Student: The target is a non-specific lipid-transfer protein from Lamiales: MAGCSTVRCFWALVLMGLVALGPQVWAEIQCNDAVSQVLPCEAYLLSGEAQPNAACCAAVQSLDKMAMSSTGDRRAICQCFKGIASSLPLNLDKAQRLPNLCHVTINIKIDPNVNCDRI

The starting design is this nanobody: EVQLVESGGGLVQPGGSLTLSCAASGSISSIYMMAWYRQAPGKKRELVAGILSNGLLFYMDSVKGRFTISRDNAKNSVYLQMNSLRAEDTAVYYCAAFKITATGAVHYWGQGTLVTVSS

Structure prediction before any mutation:
Amino acid sequence: MAGCSTVRCFWALVLMGLVALGPQVWAEIQCNDAVSQVLPCEAYLLSGEAQPNAACCAAVQSLDKMAMSSTGDRRAICQCFKGIASSLPLNLDKAQRLPNLCHVTINIKIDPNVNCDRI
Amino acid sequence: EVQLVESGGGLVQPGGSLTLSCAASGSISSIYMMAWYRQAPGKKRELVAGILSNGLLFYMDSVKGRFTISRDNAKNSVYLQMNSLRAEDTAVYYCAAFKITATGAVHYWGQGTLVTVSS
């Protein structure tokens, strides 16, 4: 227990201090996690279903809540879905309607041209 | 790195059938989705069918009921059974694999296999 060297205790205090002072940005959602949360939306986005199902809308609302409470998460979600929209041949019209169909007003867009710094 | 090799293309009469195969190799454990695309001369590449890592299947409307996508996890292979083929199904068919990383989507393409439907 008392084997803490000066260097190891210094780094432990610095790391604890950095975490305590660290910006909320460090807790940003990762893109693979955001995509995993909206897996229920894939039938709407990638198939011929005209409306998102309840599980899809619950997932969208959960991401919206996260984006409303953290600027870092809002930007990370935006950048993630911007990249997805650039990479996958989604129906962009359906993707752009998804927030409104799920009664979400925050600007979470699946759009390759969105400016994630202005949301 | 993911490598994709398609096979099974060829010349077939209208109303005929073909089975396309796509063998995946390399770092395949984190693949999110595998899909078939097609590109007819002078047209955009379009999504035909796909299968997600969770088993969800999706099809473009014009092939529903005629095409079936399936997966063999032991062989790391995806198949497209194409029945009731029509002249408008003529295209180069591409296998694609998509990974979702912490920062976005990465996709891989096979070389393509030509399907010609002609009387």
């Amino acid at each position: 227990m008392a084997g803490c060297s000066t260097v190891r205790c210094f780094w432990a205090l610095v790391l604890m201090g950095l975490v305590a002072l660290g910006p909320q940005v460090w807790a940003e959602i990762q893109c693979n996690d955001a995509v995993s949360q909206v897996l229920p939306c894939e039938a709407y986005l990638l198939s011929g279903e005209a409306q998102p199902n309840a599980a899809c809308c619950a997932a969208v609302q959960s991401l919206d809540k996260m984006a409303m409470s953290s600027t870092g998460d809002r930007r990370a979600i935006c950048q993630c879905f911007k990249g997805i929209a650039s990479s996958l041949p989604l129906n962009l019209d359906k993707a752009q309607r998804l927030p409104n169909l799920c009664h979400v007003t925050i600007n979470i867009k699946i759009d390759p041209n969105v400016n994630c710094d202005r949301i | 790195e993911v490598q994709l090799v398609e096979s099974g293309g060829g010349l077939v009469q209208p109303g005929g059938s073909l089975t396309l195969s796509c063998a995946a190799s390399g770092s395949i454990s984190s693949i999110y989705m595998m899909a078939w695309y097609r590109q007819a001369p002078g047209k955009k590449r379009e999504l035909v069918a796909g299968i997600l890592s969770n088993g969800l299947l999706f099809y473009m409307d014009s092939v529903k009921g005629r095409f079936t996508i399936s997966r063999d996890n032991a062989k790391n292979s995806v198949y497209l059974q194409m029945n009731s083929l029509r002249a408008e199904d003529t295209a180069v068919y591409y296998c694609a694999a998509f990974k979702i990383t912490a920062t976005g989507a990465v996709h891989y393409w096979g070389q393509g296999t030509l399907v010609t439907v002609s009387s």

How does it sit on the target?

Tutor: The predictions give it no reliable placement. Every structure here, like every gain, loss or tie, is a computational estimate rather than a measurement. Residues are numbered sequentially along each chain, not by an antibody scheme. Each candidate makes one substitution in the best binder so far, called the reference.

Student: Take L52I in CDR2, where Leu52 has no dependable contacts. What's it likely to do to binding?

Tutor: Likely nothing, so Leu52 stays. Isoleucine moves a branch closer to the backbone, and the binder's placement remains uncertain.

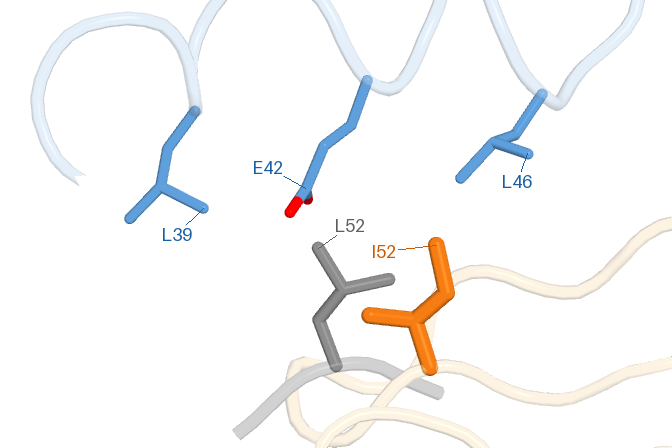
L52I with target Leu39, Glu42 and Leu46, showing the old side chain in gray, the new in orange and target residues in blue. The close-ups each come from a single predicted structure, whose polar contacts are dashed; the text follows the consensus of the predictions, so the two can differ.

Student: Met33 in CDR1 also lacks clear partners. Would M33K bind better or worse than the reference?

Tutor: Worse, by prediction. There is still no trustworthy pose, so it is only a guess that charge is unwelcome here.

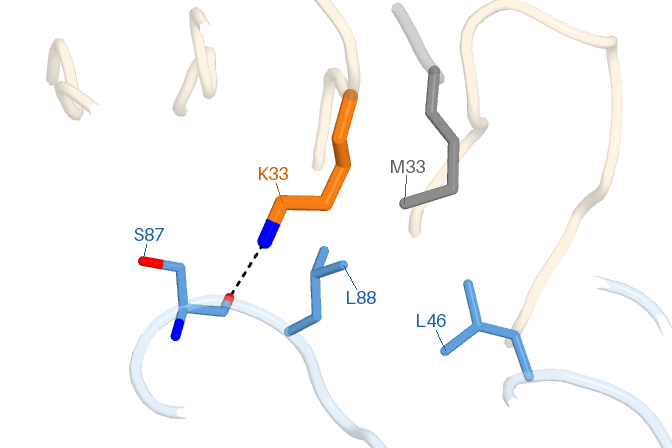
M33K with target Leu46, Ser87 and Leu88.

Student: In CDR3, Ile100's contacts are unsettled too. What's the predicted effect of I100Y?

Tutor: Negative. Tyrosine is bulkier and more polar, but without a reliable placement neither property can be blamed.

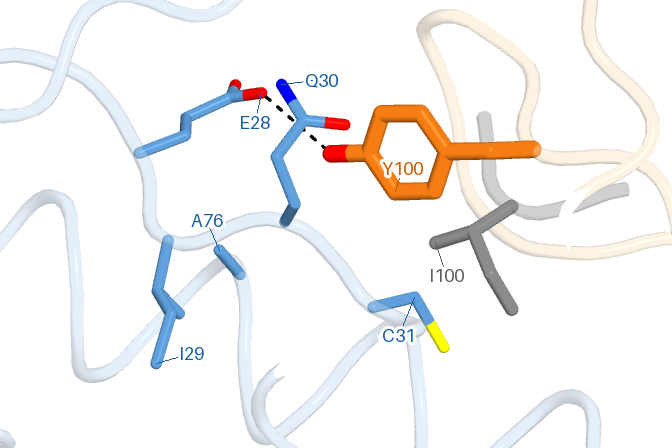
I100Y, with the old binder laid onto the new pose, beside target Glu28, Ile29, Gln30, Cys31 and Ala76.

Student: F98K replaces CDR3's Phe98, whose partners are unclear. What's that likely to do to binding?

Tutor: Likely diminish it. The pose stays uncertain, though trading a nonpolar ring for a charge may be the cost.

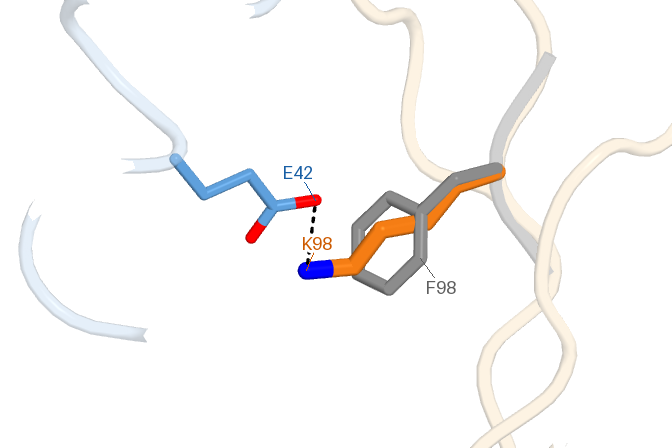
F98K, with the old binder laid onto the new pose, beside target Glu42.

Student: Thr101 in CDR3 has no assignable contacts either. Would T101K bind better or worse?

Tutor: Neither; it is predicted to be about the same, and Thr101 stays. Lysine seems tolerated here, though it doesn't settle the pose.

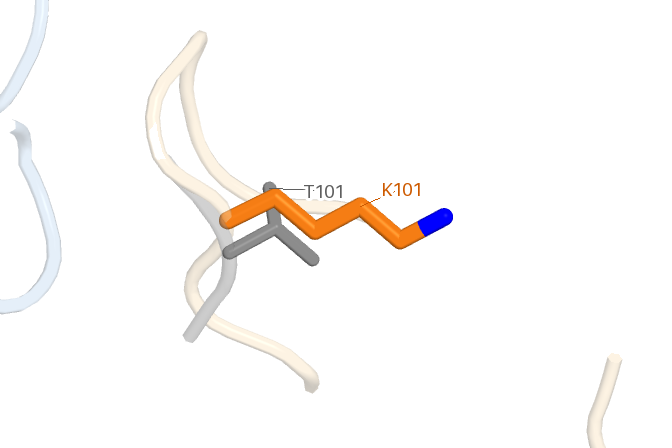
T101K, with no target residue close enough to draw.

Student: F58Y adds a hydroxyl to CDR2's Phe58, also without firm contacts. What's the computed effect?

Tutor: Neutral, so it isn't kept. The placement is still too doubtful to say what the hydroxyl meets.

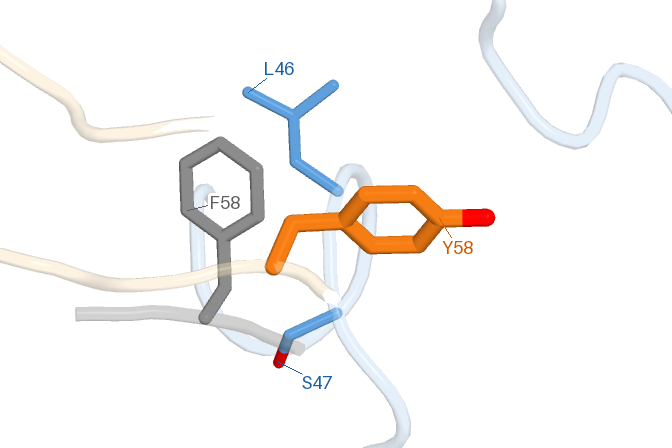
F58Y with target Leu46 and Ser47.

Student: Back at binder Phe98, still without clear partners, what's F98N likely to do?

Tutor: Likely weaken binding. No dependable contacts explain it, but since lysine and asparagine both lose, the position may prefer a nonpolar side chain.

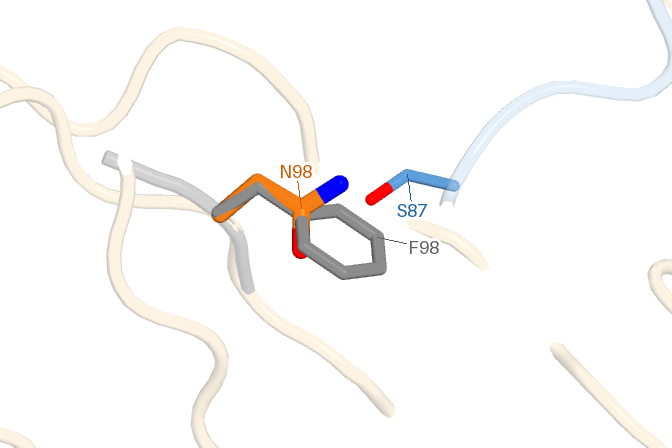
F98N, with the old binder laid onto the new pose, beside target Ser87.

Student: Ala105 in CDR3 has no established contacts. Would A105P bind better or worse than the reference?

Tutor: Far better, by prediction, and it becomes the reference. The binder now has a credible pose, with Pro105 against the target's helical Gly83 and Ile84. Proline restricts its own backbone, which may hold CDR3 in a suitable shape. Its ring may also fit closely where glycine, lacking a side chain, leaves the helix exposed.

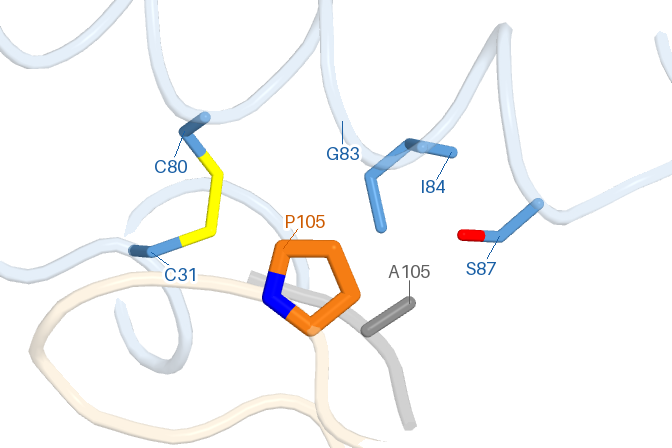
A105P with target Cys31, Cys80, Gly83, Ile84 and Ser87.

Student: P105H replaces that proline resting on target Gly83 and Ile84. What's the predicted effect?

Tutor: Strongly negative, so Pro105 stays. The pose becomes uncertain again. Neither small alanine nor larger histidine matches proline, suggesting that its backbone constraint or compact shape matters.

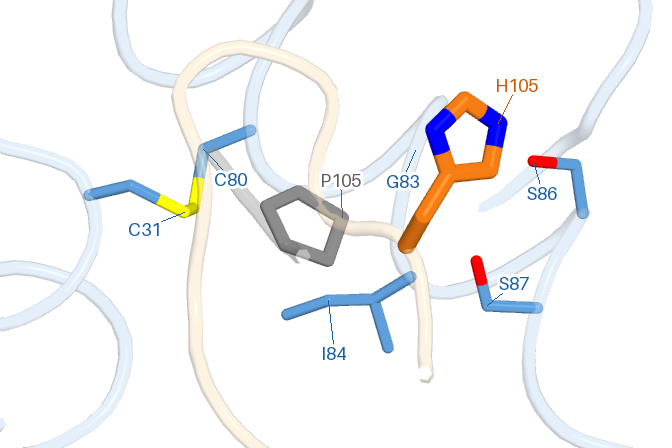
P105H with target Cys31, Cys80, Gly83, Ile84, Ser86 and Ser87.

Student: Ala102 in CDR3 lies against target Gln30 and makes a backbone-to-backbone hydrogen bond with target Cys31. What's A102F likely to do to binding?

Tutor: Likely diminish it. Phe102 keeps both interactions, so the contacts don't explain the loss. The large ring may be awkward to accommodate where the two backbones meet.

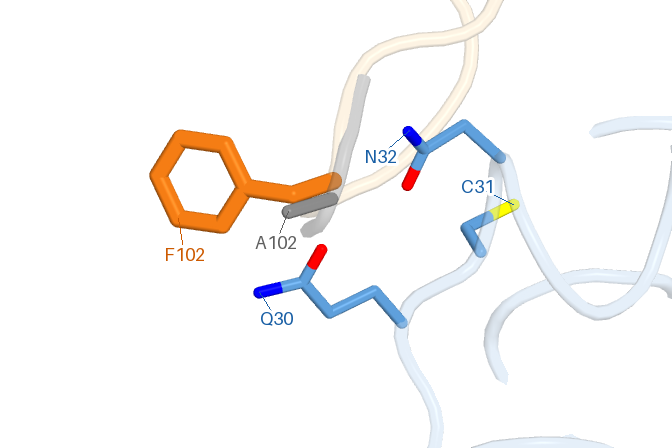
A102F with target Gln30, Cys31 and Asn32.

Student: Binder Thr101 hydrogen-bonds through its backbone to that of target Asn32. Would T101L bind better or worse?

Tutor: Neither; the prediction is about level, and the reference stands. Leu101 makes the same bond. An interaction between backbones can survive a change of side chain, which probably explains the tolerance.

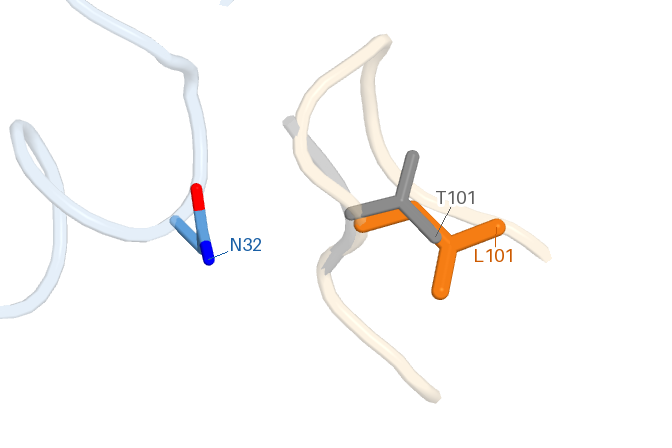
T101L with target Asn32.

Student: Binder Phe58 now rests on Pro89, in a target loop. What's the predicted effect of F58W?

Tutor: Positive, and Trp58 joins Pro105 in the reference. It meets the same target proline. Aromatic faces pair well with proline rings, and tryptophan's broader face may cover this one more fully. Tyrosine, neutral earlier in a binder without a settled pose, doesn't enlarge the ring system.

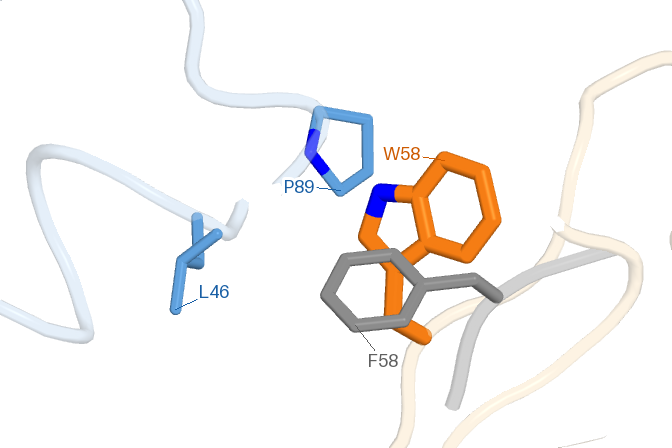
F58W with target Leu46 and Pro89.

Student: Thr103 in CDR3 only grazes target Cys31. What's T103Q likely to do to binding?

Tutor: Likely nothing, so Thr103 stays. Gln103 has the same marginal contact, and its longer polar side chain apparently finds no new partner.

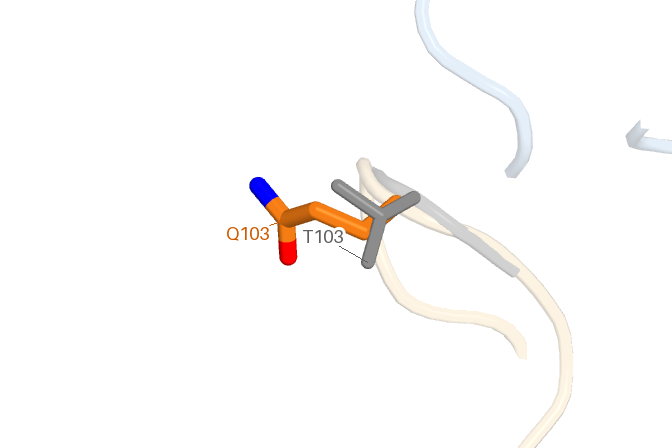
T103Q, with no target residue near enough to show.

Student: Binder Phe98 now contacts target Ile84, Ser87 and Leu88. Would F98L bind better or worse than the reference?

Tutor: Better, as modelled, and it is carried forward. Leu98 keeps target Ser87 and Leu88 but gives up Ile84, while binder Pro105 gains contact with Ser87. A smaller side chain may let the loop settle against the helix. Unlike lysine and asparagine, leucine also keeps the position nonpolar.

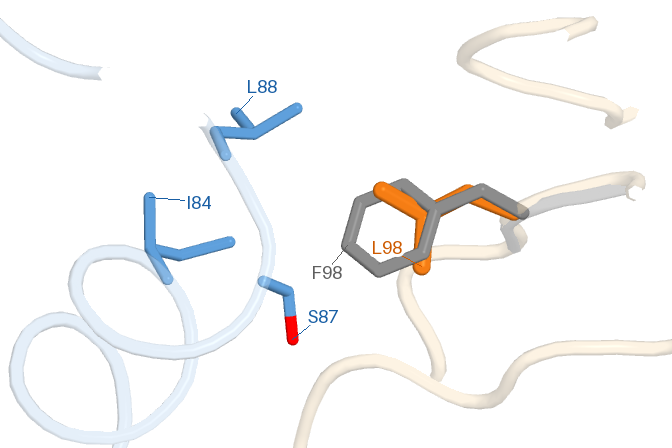
F98L with target Ile84, Ser87 and Leu88.

Student: Binder Ile100 nestles among target Cys31, Asn32, Val35 and Ile84. What's the computed effect of I100S?

Tutor: Strongly negative, and the binder loses its reliable placement. Small, polar serine probably cannot fill this largely nonpolar patch between helices. Tyrosine's earlier loss suggests that more bulk is no answer either, and that isoleucine's size and chemistry both suit the site.

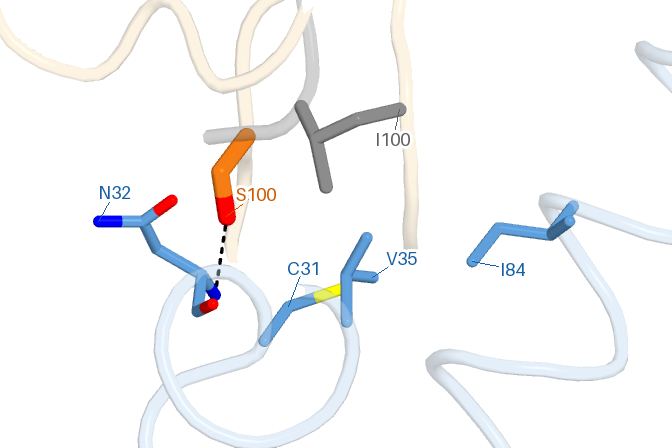
I100S with target Cys31, Asn32, Val35 and Ile84.

Student: Binder Met33 leans on target Leu88. What's M33T likely to do to binding?

Tutor: Likely diminish it greatly. Thr33 hardly reaches that leucine. Threonine is short, while lysine, which also loses, is long but charged, so the position seems to need both reach and nonpolar character.

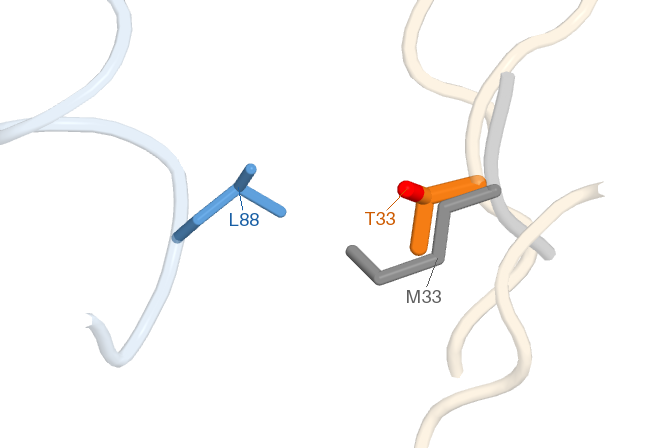
M33T with target Leu88.

Student: Binder Leu52 just brushes target Glu42 and Leu46. Would L52F bind better or worse?

Tutor: Neither; the predictions are about equal, and Leu52 stays. Phe52 sits against target Leu46 and Leu88, and binder Leu56 also gains contact with Leu46. Why that brings no benefit is unclear, but more contacts need not mean a better design.

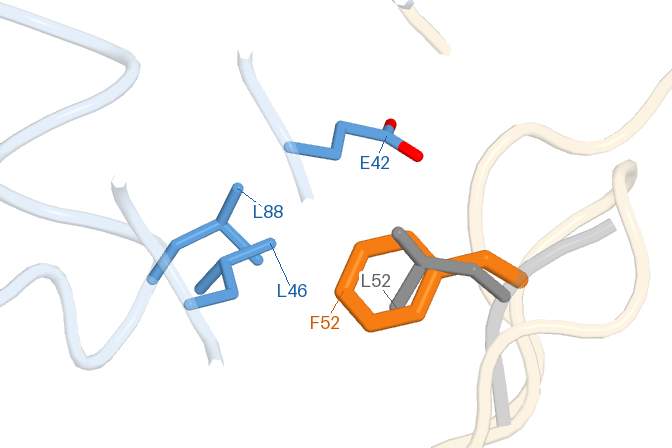
L52F with target Glu42, Leu46 and Leu88.

Student: Binder Ala102 still touches target Gln30 and bonds to the backbone of target Cys31. What's the predicted effect of A102S?

Tutor: Neutral, so alanine remains. Ser102 preserves both interactions. Set beside phenylalanine's loss, this suggests that small size matters more here than polarity.

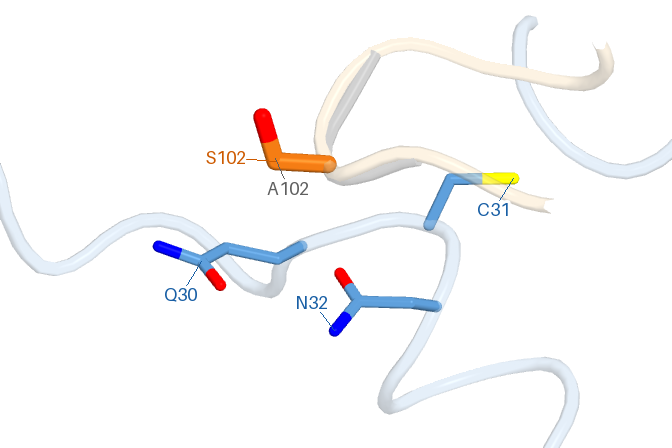
A102S with target Gln30, Cys31 and Asn32.

Student: Binder Thr103 still has its faint contact with target Cys31. What's T103F likely to do to binding?

Tutor: Likely nothing, and the reference is unchanged. Phe103 also only skims that cysteine. With glutamine and phenylalanine both tolerated, this side chain probably lies mostly outside the interface.

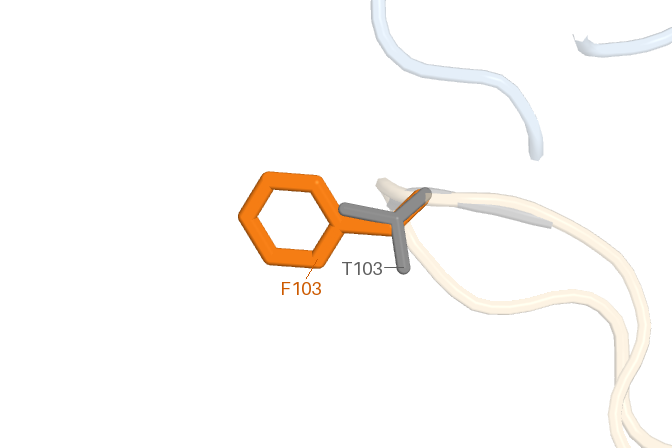
T103F, with no target residue close enough to draw.

Student: Which design comes out best overall, and how does it sit?

Tutor: The one combining A105P, F58W and F98L: EVQLVESGGGLVQPGGSLTLSCAASGSISSIYMMAWYRQAPGKKRELVAGILSNGLLWYMDSVKGRFTISRDNAKNSVYLQMNSLRAEDTAVYYCAALKITATGPVHYWGQGTLVTVSS

It is predicted to bind far better than the start, with a confidently modelled interface. CDR3 spans the target's Gln30 to Val35 and Gly83 to Leu88 stretches, with binder His107 adding a contact to target Ser87. Binder Tyr32 and Met33 meet target Leu88, while Trp58 and framework Leu47 rest on target Pro89. Binder Tyr32 and Asn54 hydrogen-bond to target Glu42.

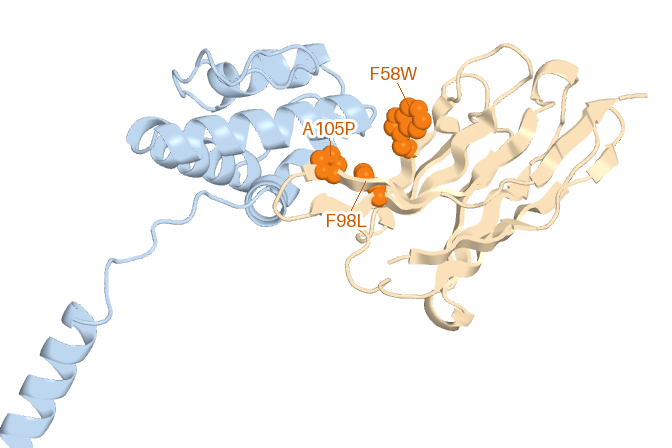
The whole final complex, with the target pale blue, the binder pale orange and side chains that differ from the start as orange spheres.

Student: So what does this target want from a binder?

Tutor: The predictions favor well-fitted nonpolar side chains, supported by backbone hydrogen bonds. On the binder, that means proline at 105 against the target's Gly83 and Ile84 helix, isoleucine at 100 between helices, and leucine at 98. They also favor methionine's nonpolar reach at 33, toward target Leu88, and tryptophan's broad ring at 58, over target Pro89.

Binder positions 101 and 102 supply the backbone bonds: 101 accepts varied side chains, while 102 is best kept small. Positions 52 and 103 are indifferent to the substitutions tried, and no candidate changes the residues that bond to target Glu42. The predictions argue against charged or short polar residues at 33 and 98, serine or tyrosine at 100, a bulky ring at 102, and giving up Pro105.